The target is a bacterial plasmid maintenance system killer protein: MNIYTEDEALIELLEEGCTNDKRYKKLPKDVIKGYIKAYNHLRAATRIEDLFRVGSLHYERLKGNLKDLESVRCTGRWRLIFKSSAIDGSLIITEIELIEISNHYGD

The starting binder is a nanobody: QLQLVESGGGLVQAGGSLRLSCTASGSMHAMGWFRQGPGKEREFVAVITTSSGSTYYVDSVKGRFTISRDNAKNTLYLQMNSLKSEDTAVYYCAAGDSIREDGYDYWGKGTRVTVSS

The predicted pose of the binder on its target:
């Protein structure tokens, strides 16, 4: 299973614990830690239900026009948005693309 | 401040094609197209992420519309094929820090597309 992103800011958060990207430079440290923890759960998953069964992740598909996208909780209202790809007709995850960290999806 | 200027709208027959352009003074994580039909609320059409190039579409345009971006020109495109009368709307270019529909902070003035039967 492959996790990827070309978003340099998301990579810097994983590798450095901080970034100068305007979207994330003021992100609270507990949110950054939550992102790294969520990332490690995604990396450990083999099947979609592995994400669903981790209660602290609060795995959800997005609704409406972004229903092909998925989210897990970093902490509080902050969510990691991603897209998983699975083997044809199965729930076995082959790829995860990291898209953004946002508090726009929570309430 | 990011400025967005749309062009390429016009009158086209159903089944036809049209390409919209949006010239931007810079870029943001999410760049996309919205539209507002007569008497309707503005709705999401398509988005591209500048960080990864990923694209997402509203179901009604999947397979007919293609969003793309020319990084060198800071220009966003919407290729619209197999146009239907339901696609008649003012099309808006938008940019923001999130792909969520309320995450767009900058908007163009719009370009009108009319699809005749």
């Amino acid at each position: 299973m492959n996790i990827y992103t070309e978003d340099e800011a998301l990579i810097e958060l994983l590798e450095e614990g901080c970034t100068n990207d305007k979207r994330y430079k003021k992100l609270p440290k507990d949110v950054i830690k939550g992102y790294i923890k969520a990332y490690n759960h995604l990396r450990a998953a083999t099947r979609i239900e592995d994400l669903f069964r981790v209660g602290s992740l609060h795995y959800e598909r997005l609704k409406g026009n972004l229903k092909d996208l998925e989210s897990v909780r970093c902490t509080g209202r902050w969510r990691l948005i991603f897209k998983s790809s699975a083997i044809d007709g199965s729930l076995i995850i082959t790829e995860i693309e990291l898209i953004e960290i946002s508090n726009h999806y929570g309430d | 401040q990011l400025q967005l200027v749309e062009s390429g709208g016009g009158l086209v027959q159903a089944g036809g094609s049209l390409r919209l352009s949006c010239t931007a003074s810079g870029s943001m994580h999410a760049m996309g197209w919205f539209r507002q039909g007569p008497g309707k609320e503005r709705e999401f059409v398509a988005v591209i992420t500048t960080s990864s190039g990923s694209t997402y579409y509203v179901d009604s345009v999947k397979g007919r519309f293609t969003i793309s971006r020319d990084n060198a020109k800071n220009t966003l495109y919407l290729q619209m094929n197999s146009l239907k009368s339901e696609d008649t709307a003012v099309y808006y270019c938008a940019a923001g820090d999130s792909i969520r529909e309320d995450g767009y902070d900058y908007w163009g003035k719009g370009t009108r597309v009319t699809v005749s039967s």

The site combines the target's strand residues Glu97, Ile99, Glu100 and Ser102 with loops carrying Glu6, Asp7, Arg23, Asn65 through Leu69, His104 and Tyr105. Numbering runs sequentially along each chain, not by an antibody scheme, and every mutation is in the binder. All structures and binding effects here are computed, and experiments would be needed to confirm them.

## Design 1: H29E

H29E, placed in the starting design, our first baseline, shifts predicted binding unfavorably. The binder's His29 hydrogen-bonds to target Arg23 and Glu100 and rests against the arginine. Glutamate might be repelled by Glu100, but the variant has no reliable pose to confirm this.

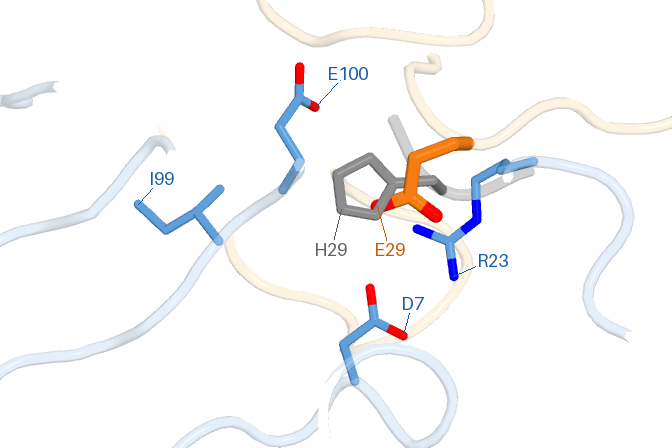
H29E near target Arg23 and Glu100, with the old side chain gray, the new one orange and target residues blue. These views use one predicted model apiece and draw its polar contacts as dashes; some don't hold up in repeat predictions, and the text doesn't count them.

## Design 2: S98H

With S98H in place, the binder is expected to bind worse. Its Ser98 hydrogen-bonds to target Glu100, and a bulky ring may not fit where that small hydroxyl does. The new complex is too uncertain to inspect.

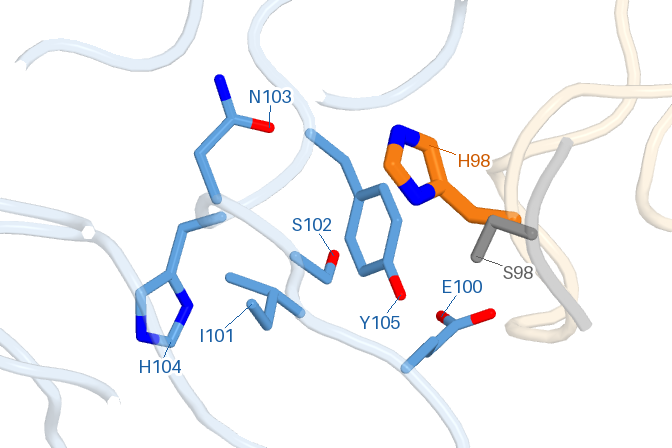
S98H beside target Glu100, Ser102 and His104.

## Design 3: D97Y/E101L

Carrying D97Y/E101L, the binder forms a weaker predicted interaction than the baseline. Its Asp97 lies against target Arg23, while its Glu101 hydrogen-bonds to target Asn65. Both acids go at once and no trustworthy pose emerges, so neither mutation can be singled out.

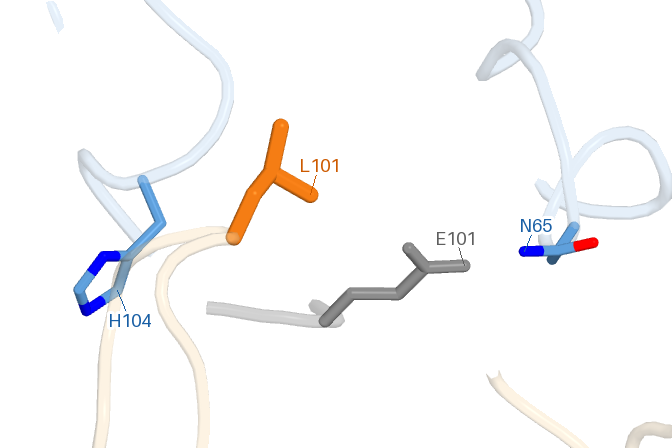
E101L, overlaid on the earlier design's pose, with target Asn65 and His104.

## Design 4: Y56A

The Y56A variant is predicted to bind tighter than the baseline. The binder's Tyr56 leans on target Leu69, whereas alanine only grazes Leu66 and Leu69. Elsewhere, binder Phe44, Ser54 and Val58 gain contacts with target Leu66, Ile99 and Asn65, respectively. Removing the ring may let these neighbors settle closer. Y56A joins the baseline.

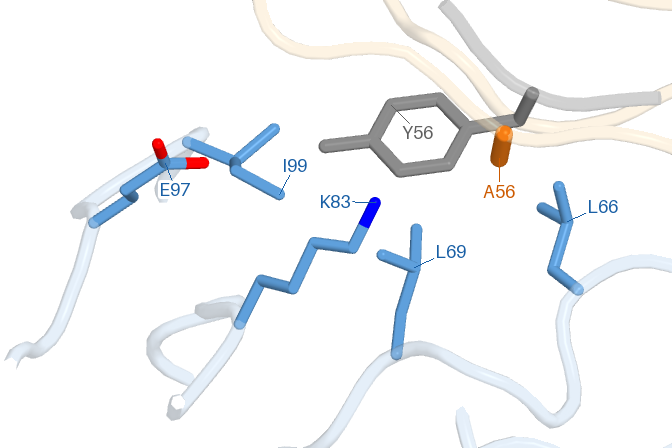
Y56A near target Leu66, Leu69 and Ile99.

## Design 5: R100H

R100H brings a computed gain in complex formation. The binder's Arg100 sits against target His104 and Tyr105 and hydrogen-bonds to the His104 backbone. Histidine keeps the packing without the bond, and binder Glu101 stops packing against target Asn65. Those losses don't explain the gain, though a compact ring may suit the aromatic neighbors. R100H is carried forward.

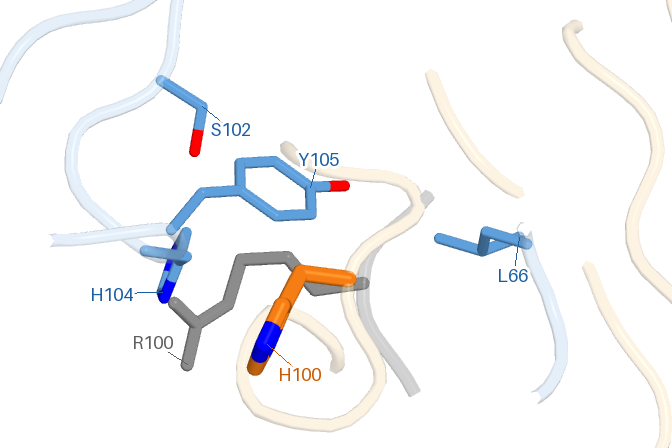
R100H beside target His104 and Tyr105.

## Design 6: D97E/H100L

Adding D97E/H100L to the baseline lowers predicted binding. In this baseline, binder Asp97 makes a salt bridge with target Lys22 and touches Arg23; the longer glutamate does neither, only brushing target Glu100. The binder's Leu100 still meets target His104 and Tyr105, but its Ile99 loses packing with target Leu66 and Glu100. Either mutation could be responsible.

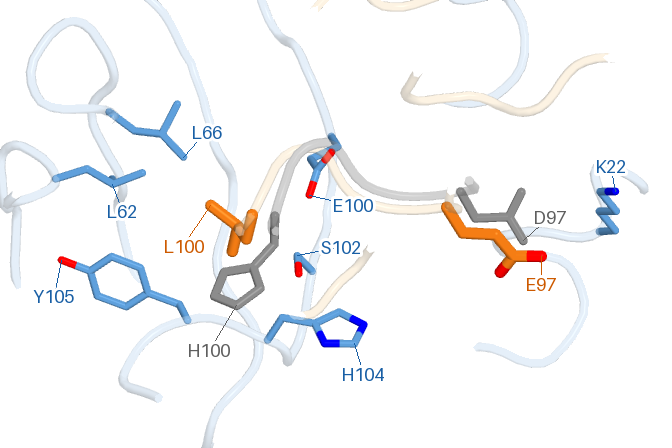
D97E/H100L with target Lys22, Glu100, His104 and Tyr105.

## Design 7: D97Q

With D97Q, the binder is predicted to hold the target less well. Glutamine preserves the contact with target Arg23 but, being neutral, gives up the salt bridge to Lys22. That suggests a negative charge is useful beside these basic residues.

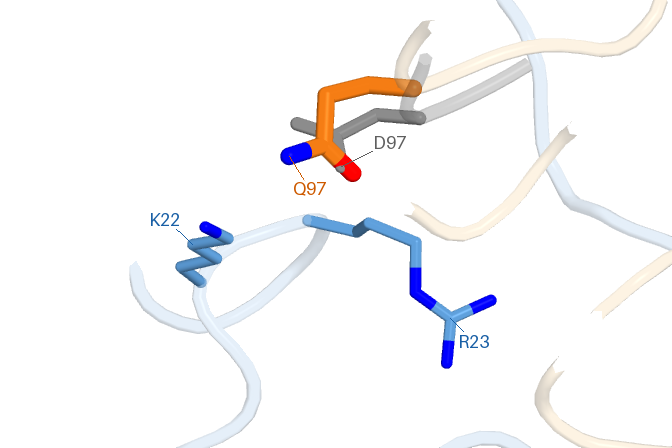
D97Q next to target Lys22 and Arg23.

## Design 8: H100F

Carrying H100F, the binder roughly matches the baseline in modelled binding strength. Phenylalanine keeps histidine's contacts with target His104 and Tyr105 and also reaches Leu62, Leu66, Ile81, Glu100 and Ser102. Another flat ring seems acceptable, but its wider footprint brings no clear benefit. Histidine stays.

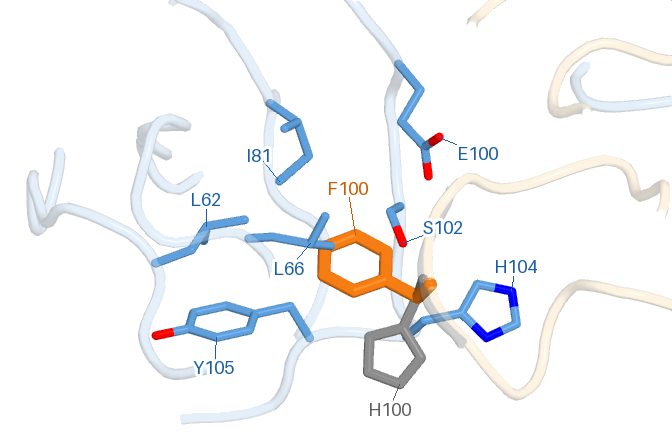
H100F among target Leu62, Leu66, Ile81, His104 and Tyr105.

## Design 9: S51E/S54M

Against the baseline, the S51E/S54M variant is predicted to bind tighter. The binder's Glu51 keeps serine's contact with target Asp7 and adds a salt bridge to Arg23, which may outweigh having two acids close together. At binder position 54, methionine trades a hydrogen bond with target Glu97 for nonpolar contact with target Ile99.

Elsewhere, binder His100 gains a hydrogen bond to the target's His104 backbone, while binder Lys62 loses its salt bridge to target Asp68 and sits near the like-charged Lys67. Credit belongs to the pair, and both mutations enter the baseline.

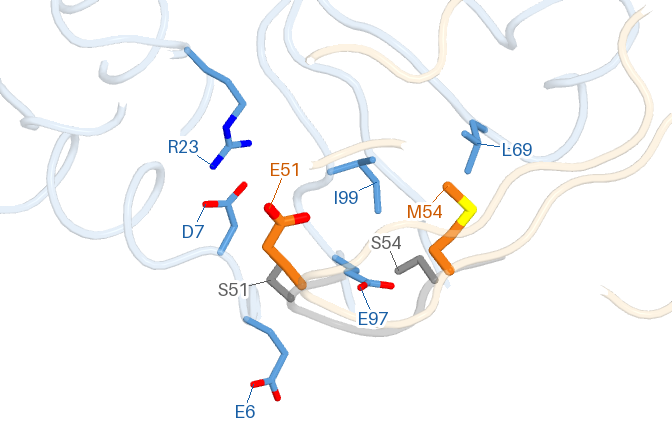
S51E/S54M with target Asp7, Arg23, Glu97 and Ile99.

## Design 10: S52K

S52K shifts predicted binding sharply for the worse. The binder's Ser52 hydrogen-bonds to target Glu97, while lysine lies against Tyr4 and Glu97 without forming a salt bridge. An opposite charge is apparently no substitute for a short, well-placed hydroxyl.

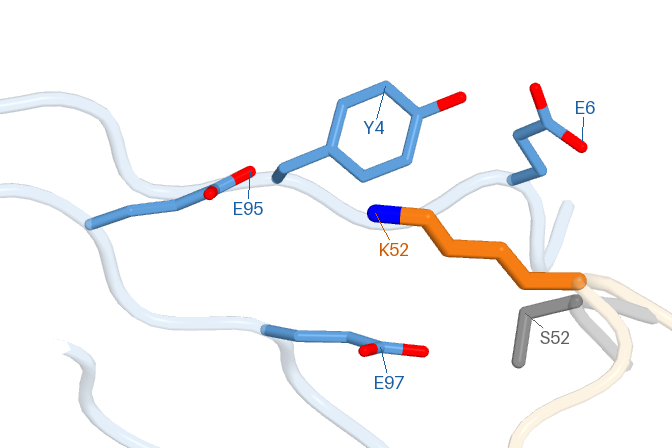
S52K beside target Tyr4 and Glu97.

## Design 11: G103N

With G103N in place, binding is expected to weaken. The binder's Gly103 only skims target His104, and asparagine finds no lasting partner, although binder His100 gains contact with target Leu66. The contacts don't explain the drop; the loop may need glycine's backbone freedom.

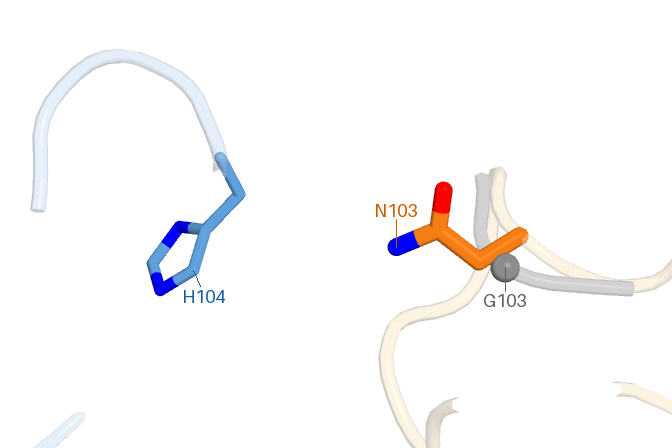
G103N near target His104.

## Design 12: D97E/H100L

Carrying D97E/H100L, now alongside S51E/S54M, the binder forms a far weaker predicted interaction than the baseline. Its Glu97 touches target Arg23, as aspartate does here. Its Leu100 still packs against target His104 and Tyr105 but loses histidine's hydrogen bonds to both. New bonds from binder Asp102 to target His104 apparently cannot compensate.

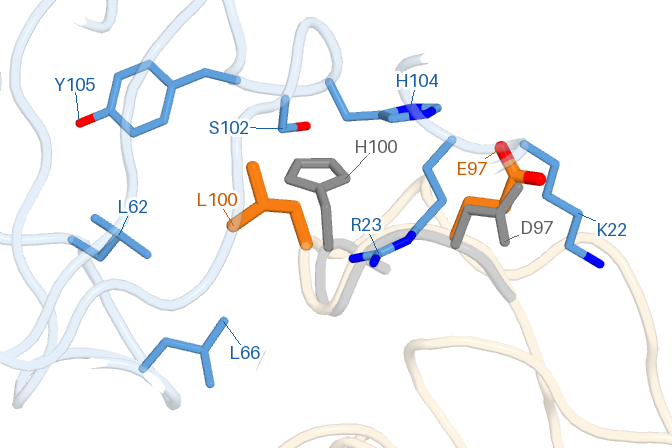
D97E/H100L with target Arg23, His104 and Tyr105.

## Design 13: H100L

The variant with H100L alone is predicted to bind far more weakly than the baseline. Again the packing with target His104 and Tyr105 survives, this position's hydrogen bonds vanish, and binder Asp102 engages His104. Leucine is thus enough for a large loss without D97E. Since phenylalanine is tolerated in an earlier baseline, ring shape may matter alongside hydrogen bonding.

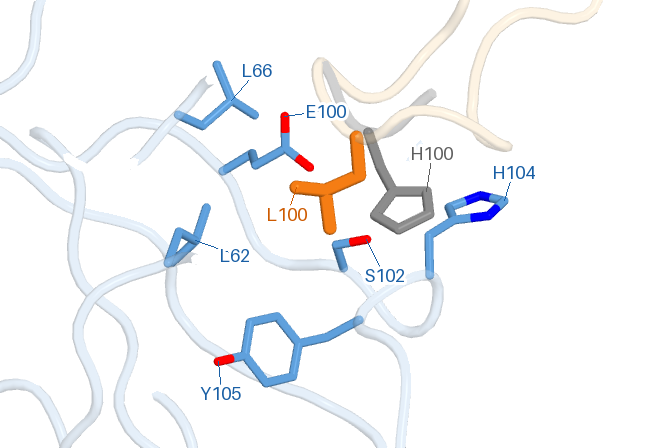
H100L near target Leu66, His104 and Tyr105.

## Design 14: I99Y

I99Y causes a large computed loss in complex formation. The binder's Ile99 nestles against target Leu66 while its backbone hydrogen-bonds to target Glu100. Tyrosine may be too big to preserve that arrangement, though the variant cannot be placed with confidence.

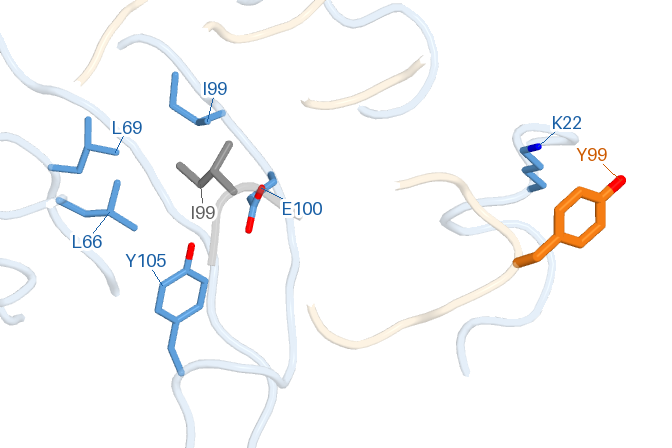
I99Y, overlaid on the earlier design's pose, with target Leu66 and Glu100.

## Design 15: H29R

Placing H29R in the baseline greatly reduces predicted binding. The binder's His29 contacts target Arg23 and Glu100, hydrogen-bonding to the latter, and the arginine variant has no dependable pose. With glutamate also unfavorable, a plausible reading is that a spot between opposite charges suits a compact, mostly neutral side chain.

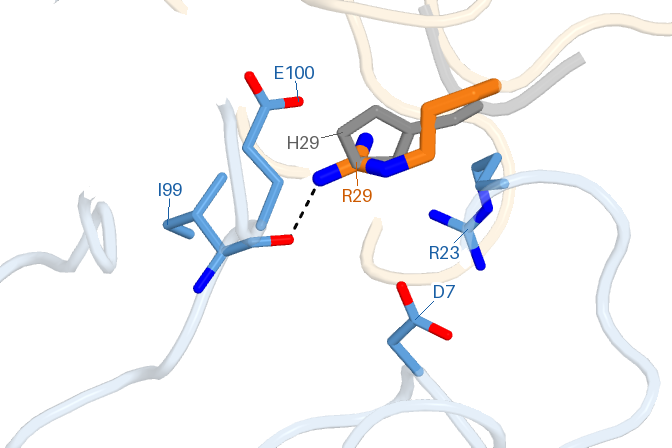
H29R beside target Arg23 and Glu100.

## Design 16: T49F

With T49F, the binder is expected to bind much worse. Its Thr49 has no persistent target contact, and the variant's placement is uncertain, so contacts offer no explanation. A large ring might disturb the neighboring binder loop that carries Glu51 and Ser52.

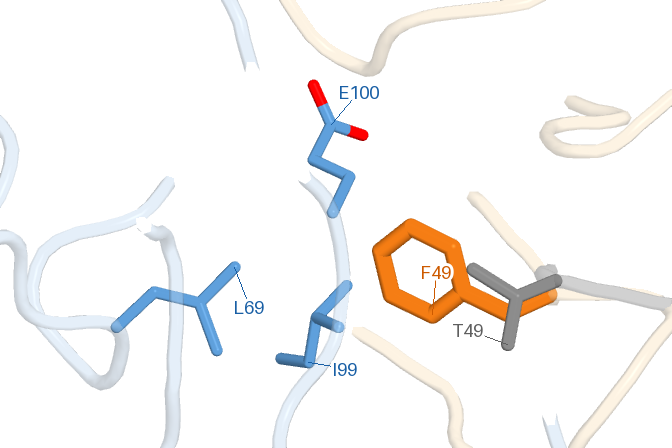
T49F with target Leu69, Ile99 and Glu100.

## Design 17: H29F/H100R

Carrying H29F/H100R, the binder has a much weaker modelled interaction than the baseline. The pair removes one histidine that bonds to target Glu100 and another that bonds to target His104 and Tyr105. No convincing pose results, and the cost cannot be divided between them.

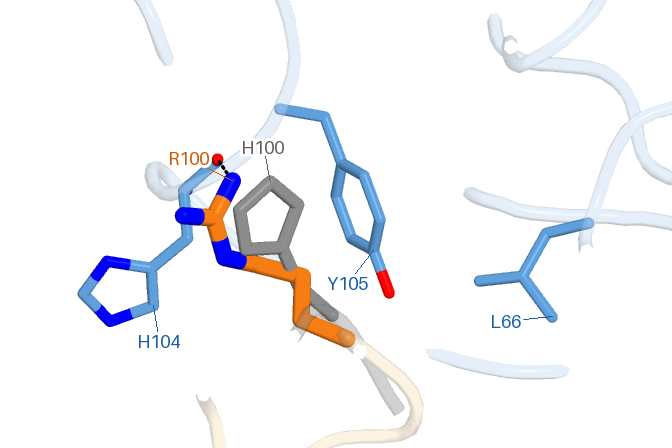
H100R near target Leu66, His104 and Tyr105.

## Design 18: E51N/H100I

The E51N/H100I variant is predicted to bind far more weakly than the baseline. The binder's Asn51 still touches target Asp7 but lacks the salt bridge to Arg23. Its Ile100 packs against target His104 and Tyr105 without histidine's hydrogen bonds. Either loss could matter, and a restored salt bridge from binder Lys62 to target Asp68 seems insufficient to offset them.

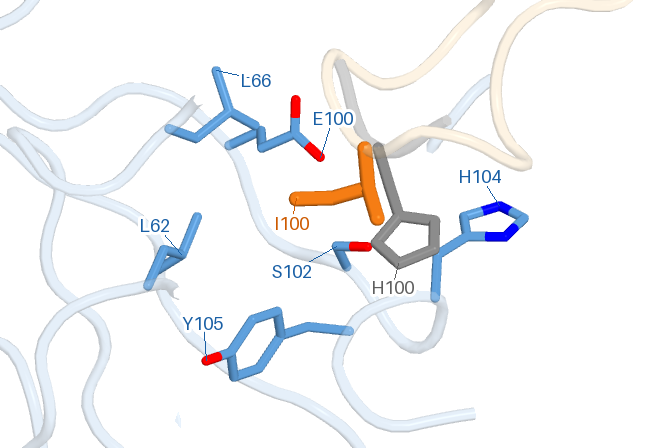
H100I beside target Leu66, His104 and Tyr105.

## The best design and what the target wants

The best of the series is design 9, which carries S51E/S54M/Y56A/R100H: QLQLVESGGGLVQAGGSLRLSCTASGSMHAMGWFRQGPGKEREFVAVITTESGMTAYVDSVKGRFTISRDNAKNTLYLQMNSLKSEDTAVYYCAAGDSIHEDGYDYWGKGTRVTVSS

It is predicted to bind far better than the start, and its interface is modelled with confidence.

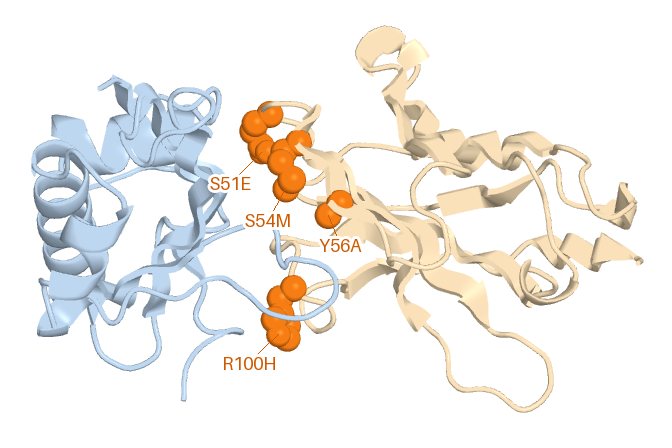
The whole final complex, with the target pale blue, the binder pale orange and side chains that differ from the start as orange spheres.

The predictions favor a binder that surrounds target Glu100 with hydrogen bonds, from its own His29, Ser98 and the backbone of Ile99, whose branched side chain covers target Leu66. At binder position 100 they favor a flat ring against target His104 and Tyr105: histidine, with phenylalanine comparable in the one background where it appears.

Around that center, the preferred binder has aspartate at 97 near target Lys22 and Arg23, serine at 52 for target Glu97, and a small residue at 56. Glutamate at 51 and methionine at 54 are favored as a pair, reaching target Arg23 and Ile99. The binder's Phe44 and Asp59 meet target Asn65 and Lys67, though no mutation tests them.

On the binder, the predictions argue against glutamate or arginine at 29, lysine at 52, glutamine at 97, leucine at 100, and bulky rings at 49, 98 or 99. They also favor keeping Thr49 and Gly103, even though those residues make little or no contact with the target.